# Fitting a nanobody to a DUF3024 protein

Our target is a DUF3024 domain-containing protein from Flavobacteriaceae: MQIDLVSKLTHDYLASRLAPNQKKEDQNIFFTYENQTLEIYSIMEGFDGTSVKFPNAKAKRIKSKGIWKVYCMGQSMKWELYKPHSEVKDINEFLKLIDKDKYTMFWS

Our binder starts as this nanobody: QVQLQESGGGLVQAGGSLRLSCAASAALSTPYLMGWYRQAPGKERAAAAAASSGGRSHAADSVKGRFTISRDNAKNTVYLQMNSLKPEDTAVYYCAAWNLKTGSFDYWGQGTQVTVSS

A model of the two together, with the target as the first chain:
Amino acid sequence: MQIDLVSKLTHDYLASRLAPNQKKEDQNIFFTYENQTLEIYSIMEGFDGTSVKFPNAKAKRIKSKGIWKVYCMGQSMKWELYKPHSEVKDINEFLKLIDKDKYTMFWS
Amino acid sequence: QVQLQESGGGLVQAGGSLRLSCAASAALSTPYLMGWYRQAPGKERAAAAAASSGGRSHAADSVKGRFTISRDNAKNTVYLQMNSLKPEDTAVYYCAAWNLKTGSFDYWGQGTQVTVSS
Repeated sequence: MQIDLVSKLTHDYLASRLAPNQKKEDQNIFFTYENQTLEIYSIMEGFDGTSVKFPNAKAKRIKSKGIWKVYCMGQSMKWELYKPHSEVKDINEFLKLIDKDKYTMFWS
Repeated sequence: QVQLQESGGGLVQAGGSLRLSCAASAALSTPYLMGWYRQAPGKERAAAAAASSGGRSHAADSVKGRFTISRDNAKNTVYLQMNSLKPEDTAVYYCAAWNLKTGSFDYWGQGTQVTVSS
């Protein structure tokens, strides 16, 4: 089974956010990686199977430049370029950036 | 411990409007979503709407376009403006604070009844 590096690094990062005693089934942060675009989002689930999705962060691969563009979800509910640090060289840099969340724009 | 207190429920005719308020006894900025669940008679509690401290918001499809959530961080309060009310909106509305970092519902209000007559 072949798992791409972006998905593996992102999965490991999200797993590391679980508290030591938090069950895996209680995980509320997920990702998709398709069409060279990584999106991380949170799900607030209802007790009846309904849910509310909150997009947190996005990285889009720009192969011709060897970079990833970084986006946050603004108050307009549209993806906005993350102006404080709009480009990273790899997914590890992206994950560190959103984890630090220096300007409280990814997890707010 | 933070307490959540709902207000603004009541009896209203179909087509009418109500505005619910939920005041938190202390600041619940990052990482909390504050929002509203509702439970109709004989049904399970369902998500209605939520707002983050950064001003992002979402409403469930069943109420989208009719309900608007807003959040005033300075007052530690979230509001639910309910327009074009229908009898199926009749429910107990609960304010809740959901921790985006842990995925837990750390705080719940006691609920406020909304009754929409036909």

We number each chain sequentially, without an antibody scheme. The site centres on target strands carrying Met44, Val52 and Phe54, a largely hydrophobic surface. The nanobody's CDR1 touches target Phe54, its CDR2 reaches target Met73, Met77 and Ser108, and its CDR3 meets the more polar target residues Gln22 and Asn28. The framework joins in around target Phe47.

Keep in mind that the structures and binding effects we discuss, however believable, are computed and have not been measured. Each new design is made from the best design so far and compared with it.

## Gly55 to Leu and Arg56 to Leu

We begin in CDR2 with Gly55 to Leu and Arg56 to Leu, a pair predicted to weaken binding. Gly55 only grazes target Gln75, but Arg56 hydrogen-bonds to the backbone of target Pro55 and Ser108. A leucine side chain cannot do that, which may explain the loss, though the new design has no reliable structure.

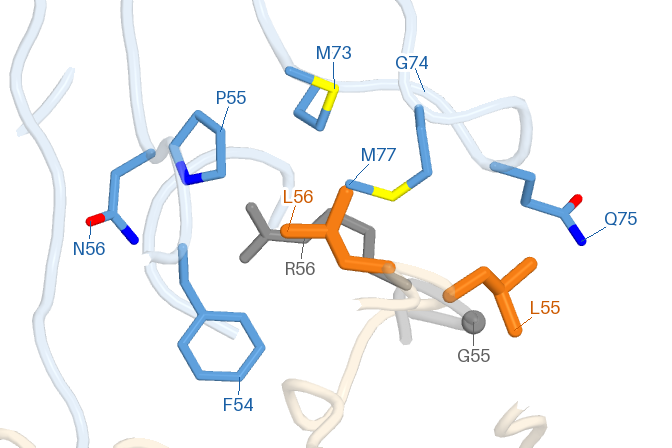
Gly55 to Leu and Arg56 to Leu near target Pro55, Met73 and Gln75, with old side chains gray, new ones orange and target residues blue. The close-ups each come from a single predicted structure, whose polar contacts are dashed; a bond that most other predictions lack is treated as absent in the text.

## Arg56 to Met

With Arg56 to Met alone, the modelled interaction gets weaker. Methionine might mimic arginine's contact with target Met73 and Met77, but it lacks the hydrogen-bonding tip. Its placement is uncertain, so we can only infer that the tip matters.

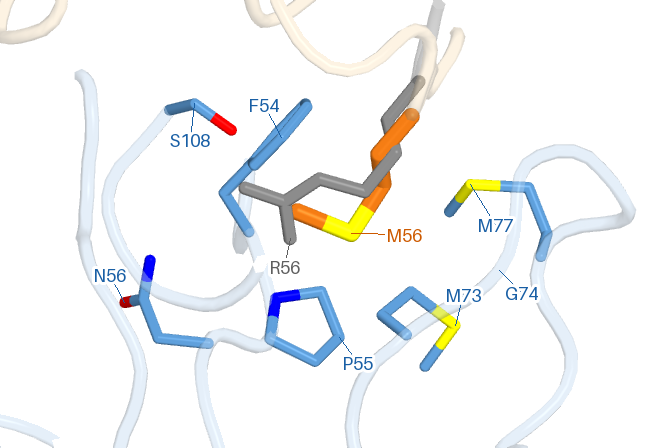
Arg56 to Met beside target Pro55, Met73, Met77 and Ser108.

## Gly55 to Tyr

Gly55 to Tyr leaves predicted binding about the same. The ring rests against target Gly74, Gln75 and Met105, while binder Gly54 loses its backbone hydrogen bond to target Gln75. Gain and loss may cancel, and we keep glycine.

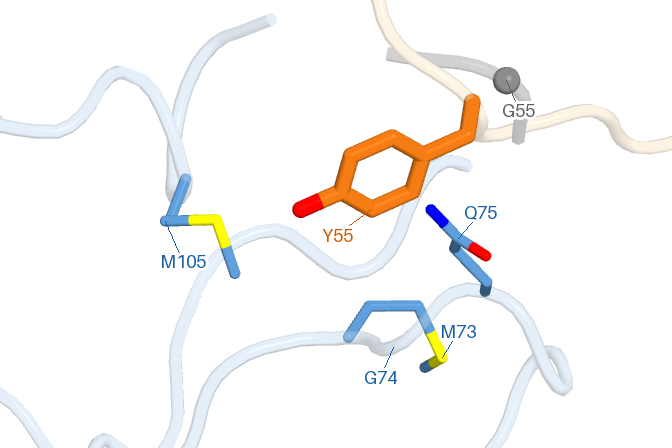
Gly55 to Tyr with target Gly74, Gln75 and Met105.

## Leu33 to Phe and Arg56 to His

Combining Leu33 to Phe in CDR1 with Arg56 to His is predicted to weaken binding. Leu33 lies against target Phe54, where a ring might be crowded, and histidine lacks arginine's reach. We get no dependable structure and cannot apportion the loss.

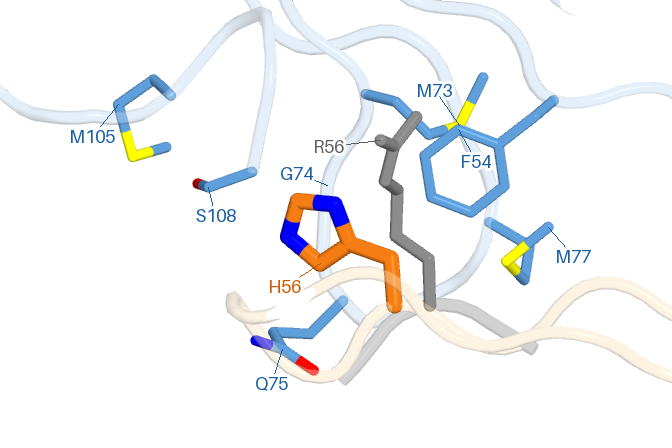
Arg56 to His among target Phe54, Met73, Met77 and Ser108.

## Gly54 to Glu

The modelled interaction gets weaker with Gly54 to Glu. This CDR2 glycine hydrogen-bonds through its backbone to target Gln75. The loop may need its small size or flexibility, but the new arrangement is too uncertain to tell.

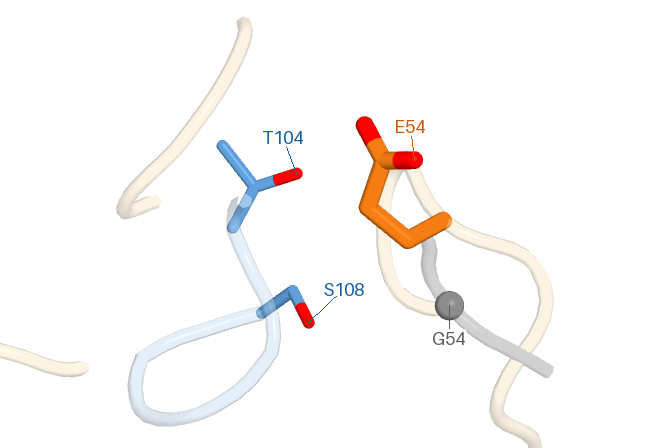
Gly54 to Glu near target Thr104 and Ser108.

## Ser52 to Pro

Ser52 to Pro, also in CDR2, is predicted to weaken binding. Serine hydrogen-bonds to the backbone of target Ser108, whereas proline has no hydroxyl and constrains the chain. Either could matter, and no trustworthy structure settles it. The starting nanobody remains the best design so far.

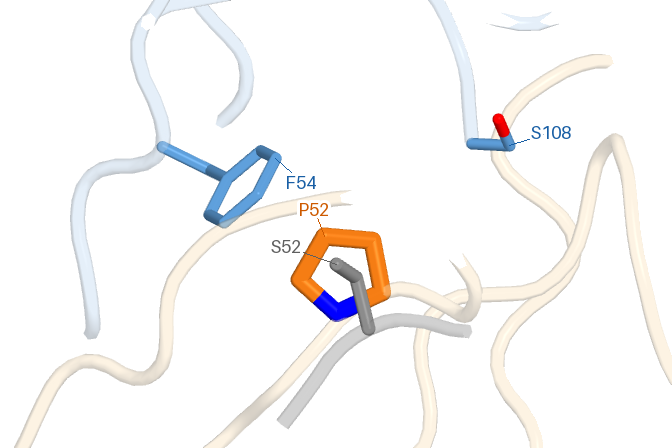
Ser52 to Pro beside target Phe54 and Ser108.

## Leu100 to Met and Ser104 to Arg

In CDR3 we change Leu100 to Met and Ser104 to Arg, and the modelled interaction gets much stronger. Met100 keeps leucine's backbone hydrogen bond to target Asn28 and adds packing against target Ser42 and Trp107. Arg104 brushes target Gln22 and Asp26, where serine had no lasting contact.

Elsewhere, binder Thr30 gains contact with target Trp107, and binder Ala47 loses its hydrogen bond to target Thr50. Flexible methionine may fit better, and arginine's charge may suit the nearby aspartate, but neither can take sole credit. We carry both forward.

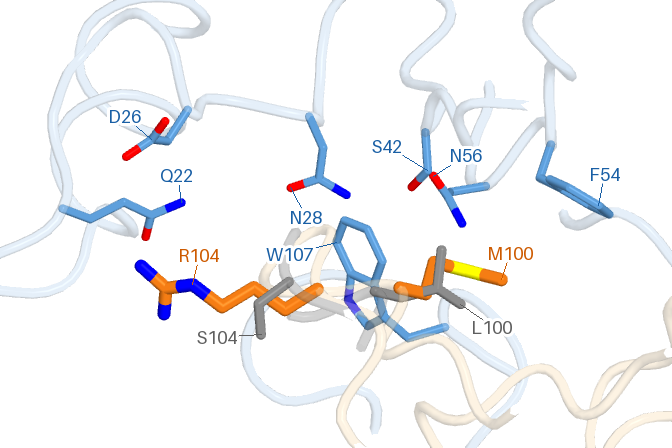
Leu100 to Met and Ser104 to Arg with target Gln22, Asp26, Ser42 and Trp107.

## Trp98 to Phe

Trp98 to Phe in CDR3 is predicted to strengthen binding. Tryptophan lies against target Ile43 and Met44; phenylalanine meets target Asn28, Ser42 and Met44. Binder Leu33, Tyr37 and Glu44 also gain contacts, although binder Met100 loses its bond to target Asn28. The smaller ring perhaps lets the surfaces settle together. We keep it.

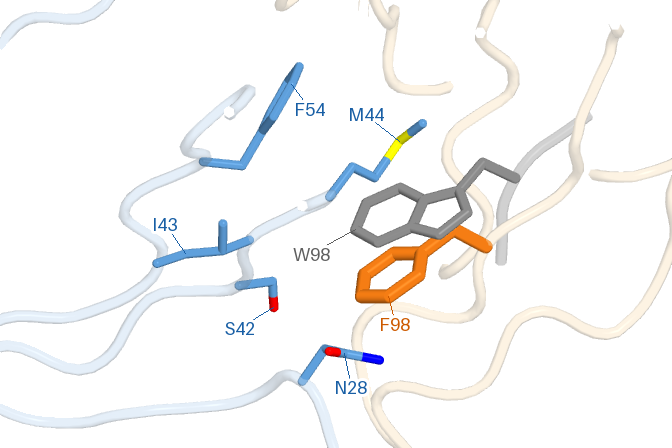
Trp98 to Phe against target Asn28, Ser42, Ile43 and Met44.

## His58 to Leu

When we change His58 to Leu in CDR2, the modelled interaction gets stronger. Leucine retains contact with target Val52 and Phe54 and adds target Met77, plausibly fitting this hydrophobic patch better. Among other shifts, binder Met100 gains a backbone hydrogen bond to target Arg17, while binder Thr30 loses its packing. Leucine goes forward.

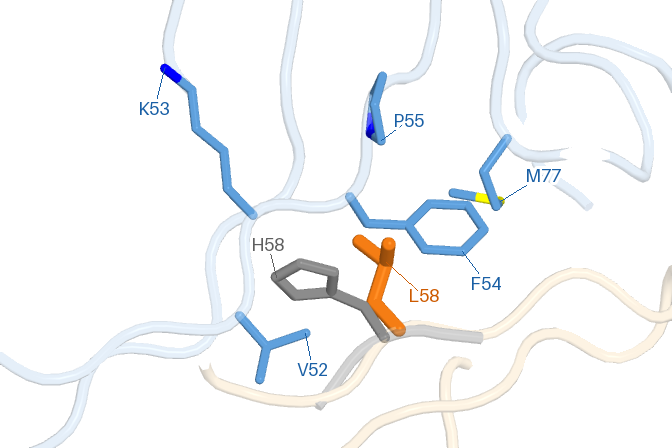
His58 to Leu with target Val52, Phe54 and Met77.

## Thr30 to Ser

Thr30 to Ser in CDR1 is predicted to weaken binding. Threonine only skims target Trp107 and Ser108; serine hydrogen-bonds to the former's backbone and touches the latter. Other contacts come and go, including loss of the bond from binder Met100 to target Arg17, and they offer no clear explanation. Threonine stays.

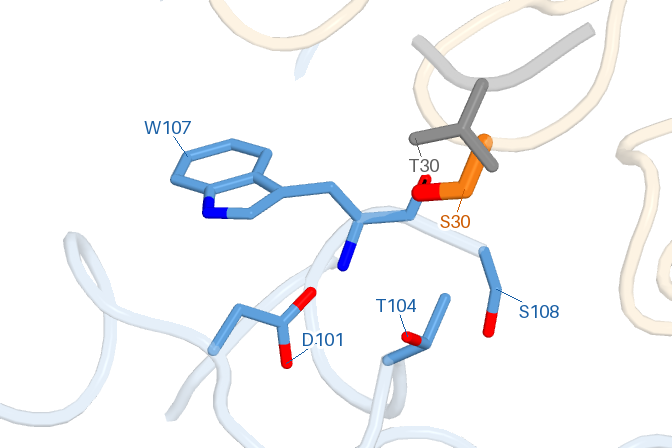
Thr30 to Ser near target Trp107 and Ser108.

## Leu58 to Phe

With Leu58 to Phe, the modelled interaction gets weaker. The ring keeps target Phe54 and Met77 but trades target Val52 for Pro55. It may be too bulky to sit where leucine does, and we retain leucine.

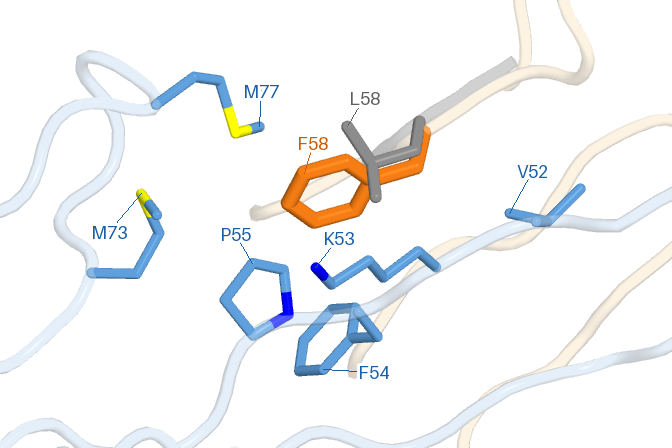
Leu58 to Phe among target Val52, Phe54, Pro55 and Met77.

## Lys101 to Ser and Thr102 to Asn

Lys101 to Ser and Thr102 to Asn together leave predicted binding essentially unchanged. These CDR3 positions keep their backbone hydrogen bonds to target Arg17 and Gln22, respectively, while packing at position 102 moves from target Ala19 to Gln22. The main chain probably does most of the work. Neither replacement is kept.

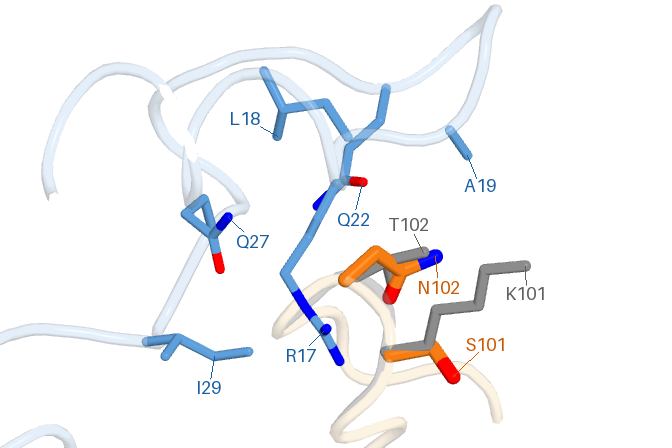
Lys101 to Ser and Thr102 to Asn beside target Arg17, Ala19 and Gln22.

## Gly55 to Ile and Arg56 to Pro

Pairing Gly55 to Ile with Arg56 to Pro is predicted to weaken binding greatly. Arg56 now lies across target Phe54, Met73, Gly74, Gln75 and Met77 and bonds to the backbone of target Ser108. Proline lacks that reach and, beside a branched isoleucine, may distort CDR2, though we have no reliable structure. We discard the pair.

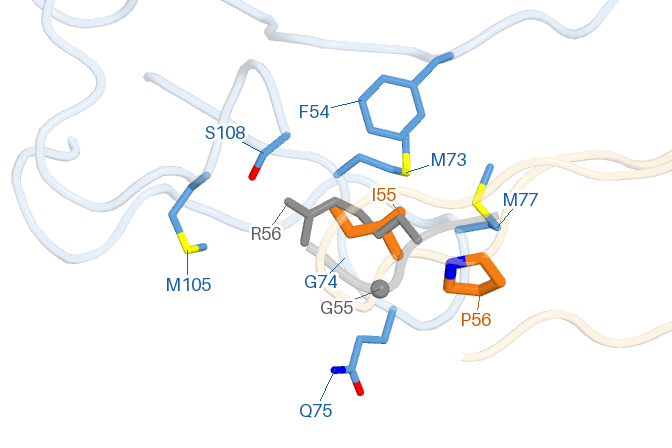
Gly55 to Ile and Arg56 to Pro near target Phe54, Met73, Gln75 and Ser108.

## Met100 to Asn

The modelled interaction holds roughly steady with Met100 to Asn. Methionine's packing on target Ser42, Phe54, Trp107 and Ser108 gives way to hydrogen bonds with target Ser42, Asn56 and the Trp107 backbone. This spot apparently accepts either kind of chemistry. Methionine remains.

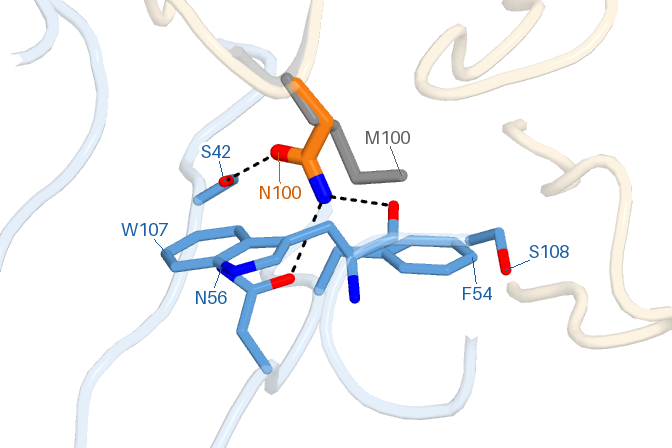
Met100 to Asn with target Ser42, Asn56 and Trp107.

## Gly55 to Asp

Gly55 to Asp makes little difference to predicted binding. Aspartate leans on target Gln75, which glycine hardly reaches. As with tyrosine, extra contact here seems to bring no benefit, so glycine stays.

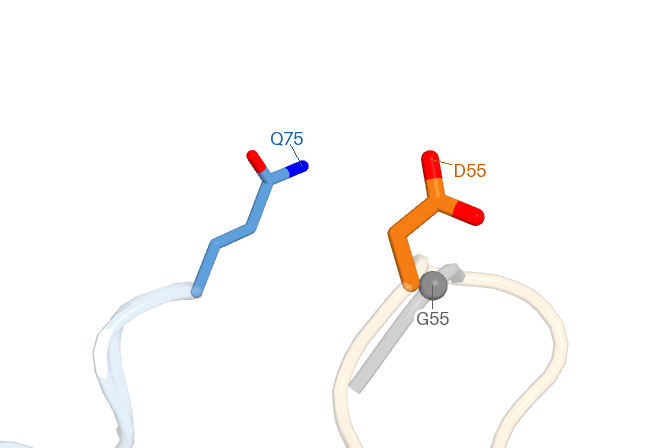
Gly55 to Asp beside target Gln75.

## Arg104 to Trp

Arg104 to Trp is predicted to weaken binding sharply. Tryptophan keeps contact with target Gln22 and adds target Asp26, while the backbone hydrogen bond of binder Thr102 switches from target Gln22 to Gln27. A bulky, uncharged ring may suit this polar edge poorly and displace the loop. We keep arginine.

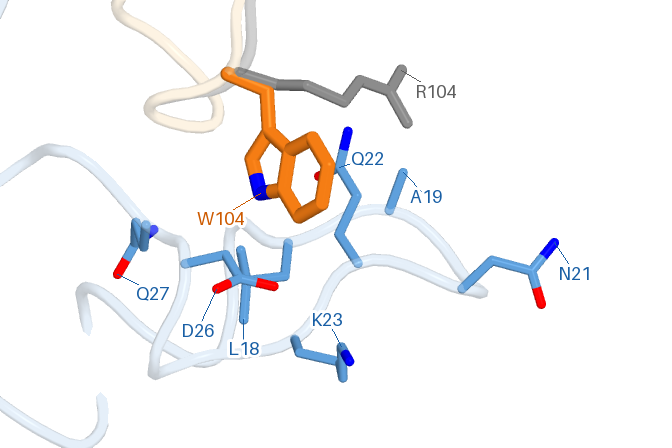
Arg104 to Trp near target Gln22, Asp26 and Gln27.

## Gly103 to Thr

After Gly103 to Thr, the modelled interaction gets much weaker. Glycine's backbone hydrogen-bonds to target Asn28, including a main-chain pairing. Threonine gives that up, bonding to target Gln22 and touching target Ile29 instead. A side chain probably blocks the close approach of CDR3, and we leave glycine in place.

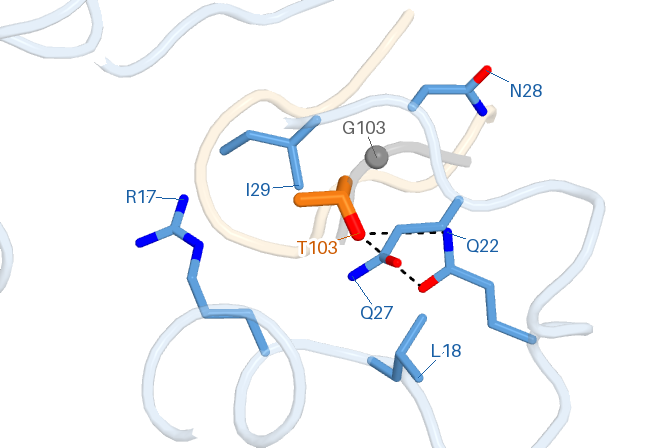
Gly103 to Thr with target Gln22, Asn28 and Ile29.

## Phe98 to Tyr and Gly103 to Glu

Together, Phe98 to Tyr and Gly103 to Glu are predicted to weaken binding severely. Both original residues contact target Asn28, and the new design cannot be placed with confidence. The threonine result makes losing glycine a likely cause, but tyrosine's hydroxyl could contribute. Neither goes forward.

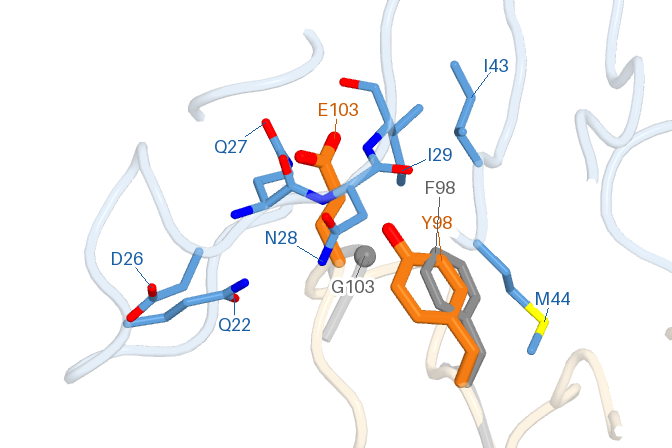
Phe98 to Tyr and Gly103 to Glu, laid onto the earlier design's pose, near target Gln22, Asn28 and Met44.

## Pro31 to Ser and Leu58 to Asn

With Pro31 to Ser in CDR1 and Leu58 to Asn in CDR2, the modelled interaction gets stronger. Position 31 only grazes target Trp107 either way. Asn58 preserves leucine's contacts with target Val52, Phe54 and Met77 and adds a hydrogen bond to the backbone of target Lys53.

Similar size with a polar tip is an appealing explanation, but packing shifts elsewhere too, and serine may relax CDR1. We cannot separate the replacements, and we keep both.

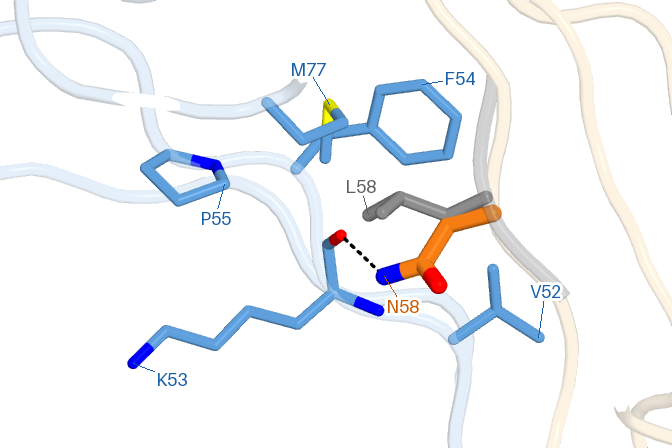
Leu58 to Asn with target Val52, Lys53, Phe54 and Met77.

## Ser31, Asn58, Phe98, Met100 and Arg104 together

These five replacements give our best design overall, predicted to bind far more strongly than the starting nanobody, with a confidently modelled interface.

Here is its sequence: QVQLQESGGGLVQAGGSLRLSCAASAALSTSYLMGWYRQAPGKERAAAAAASSGGRSNAADSVKGRFTISRDNAKNTVYLQMNSLKPEDTAVYYCAAFNMKTGRFDYWGQGTQVTVSS

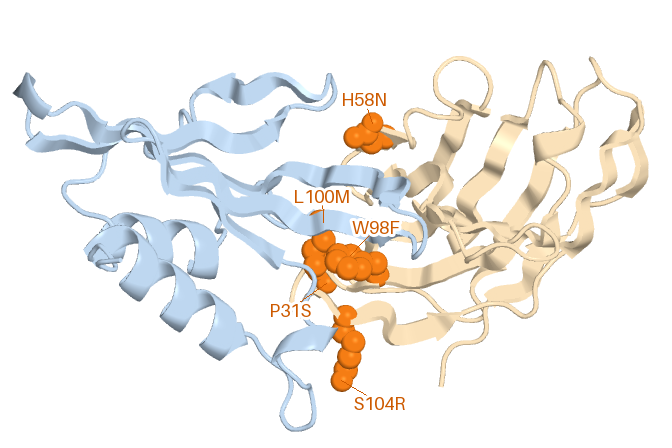
The whole final complex, with the target pale blue, the binder pale orange and side chains that differ from the start as orange spheres.

So what does this target want from a binder? The predictions favor covering target Met44 and Phe54 with mostly hydrophobic side chains, supplied here by binder Leu33, Tyr37, Ala50, Phe98 and Phe105. At position 98, phenylalanine is preferred to the larger tryptophan.

In CDR2, they favor residues that reach the target's backbone: the hydroxyl of Ser52, the long hydrogen-bond donor Arg56, and a medium-sized residue at 58, where leucine does well and asparagine, alongside Ser31, does better. Position 54 prefers glycine to glutamate, while 55 tolerates tyrosine or aspartate without gain.

In CDR3, they favor Gly103 against target Asn28, methionine or asparagine at 100, and arginine at 104 by the polar edge. Positions 101 and 102 appear to work mainly through their backbones.

The predictions argue against replacing binder Arg56 or Gly103, putting proline at 52, or placing bulky rings at 58 or 104. Added contacts alone do not ensure stronger predicted binding, especially when they displace an existing backbone hydrogen bond.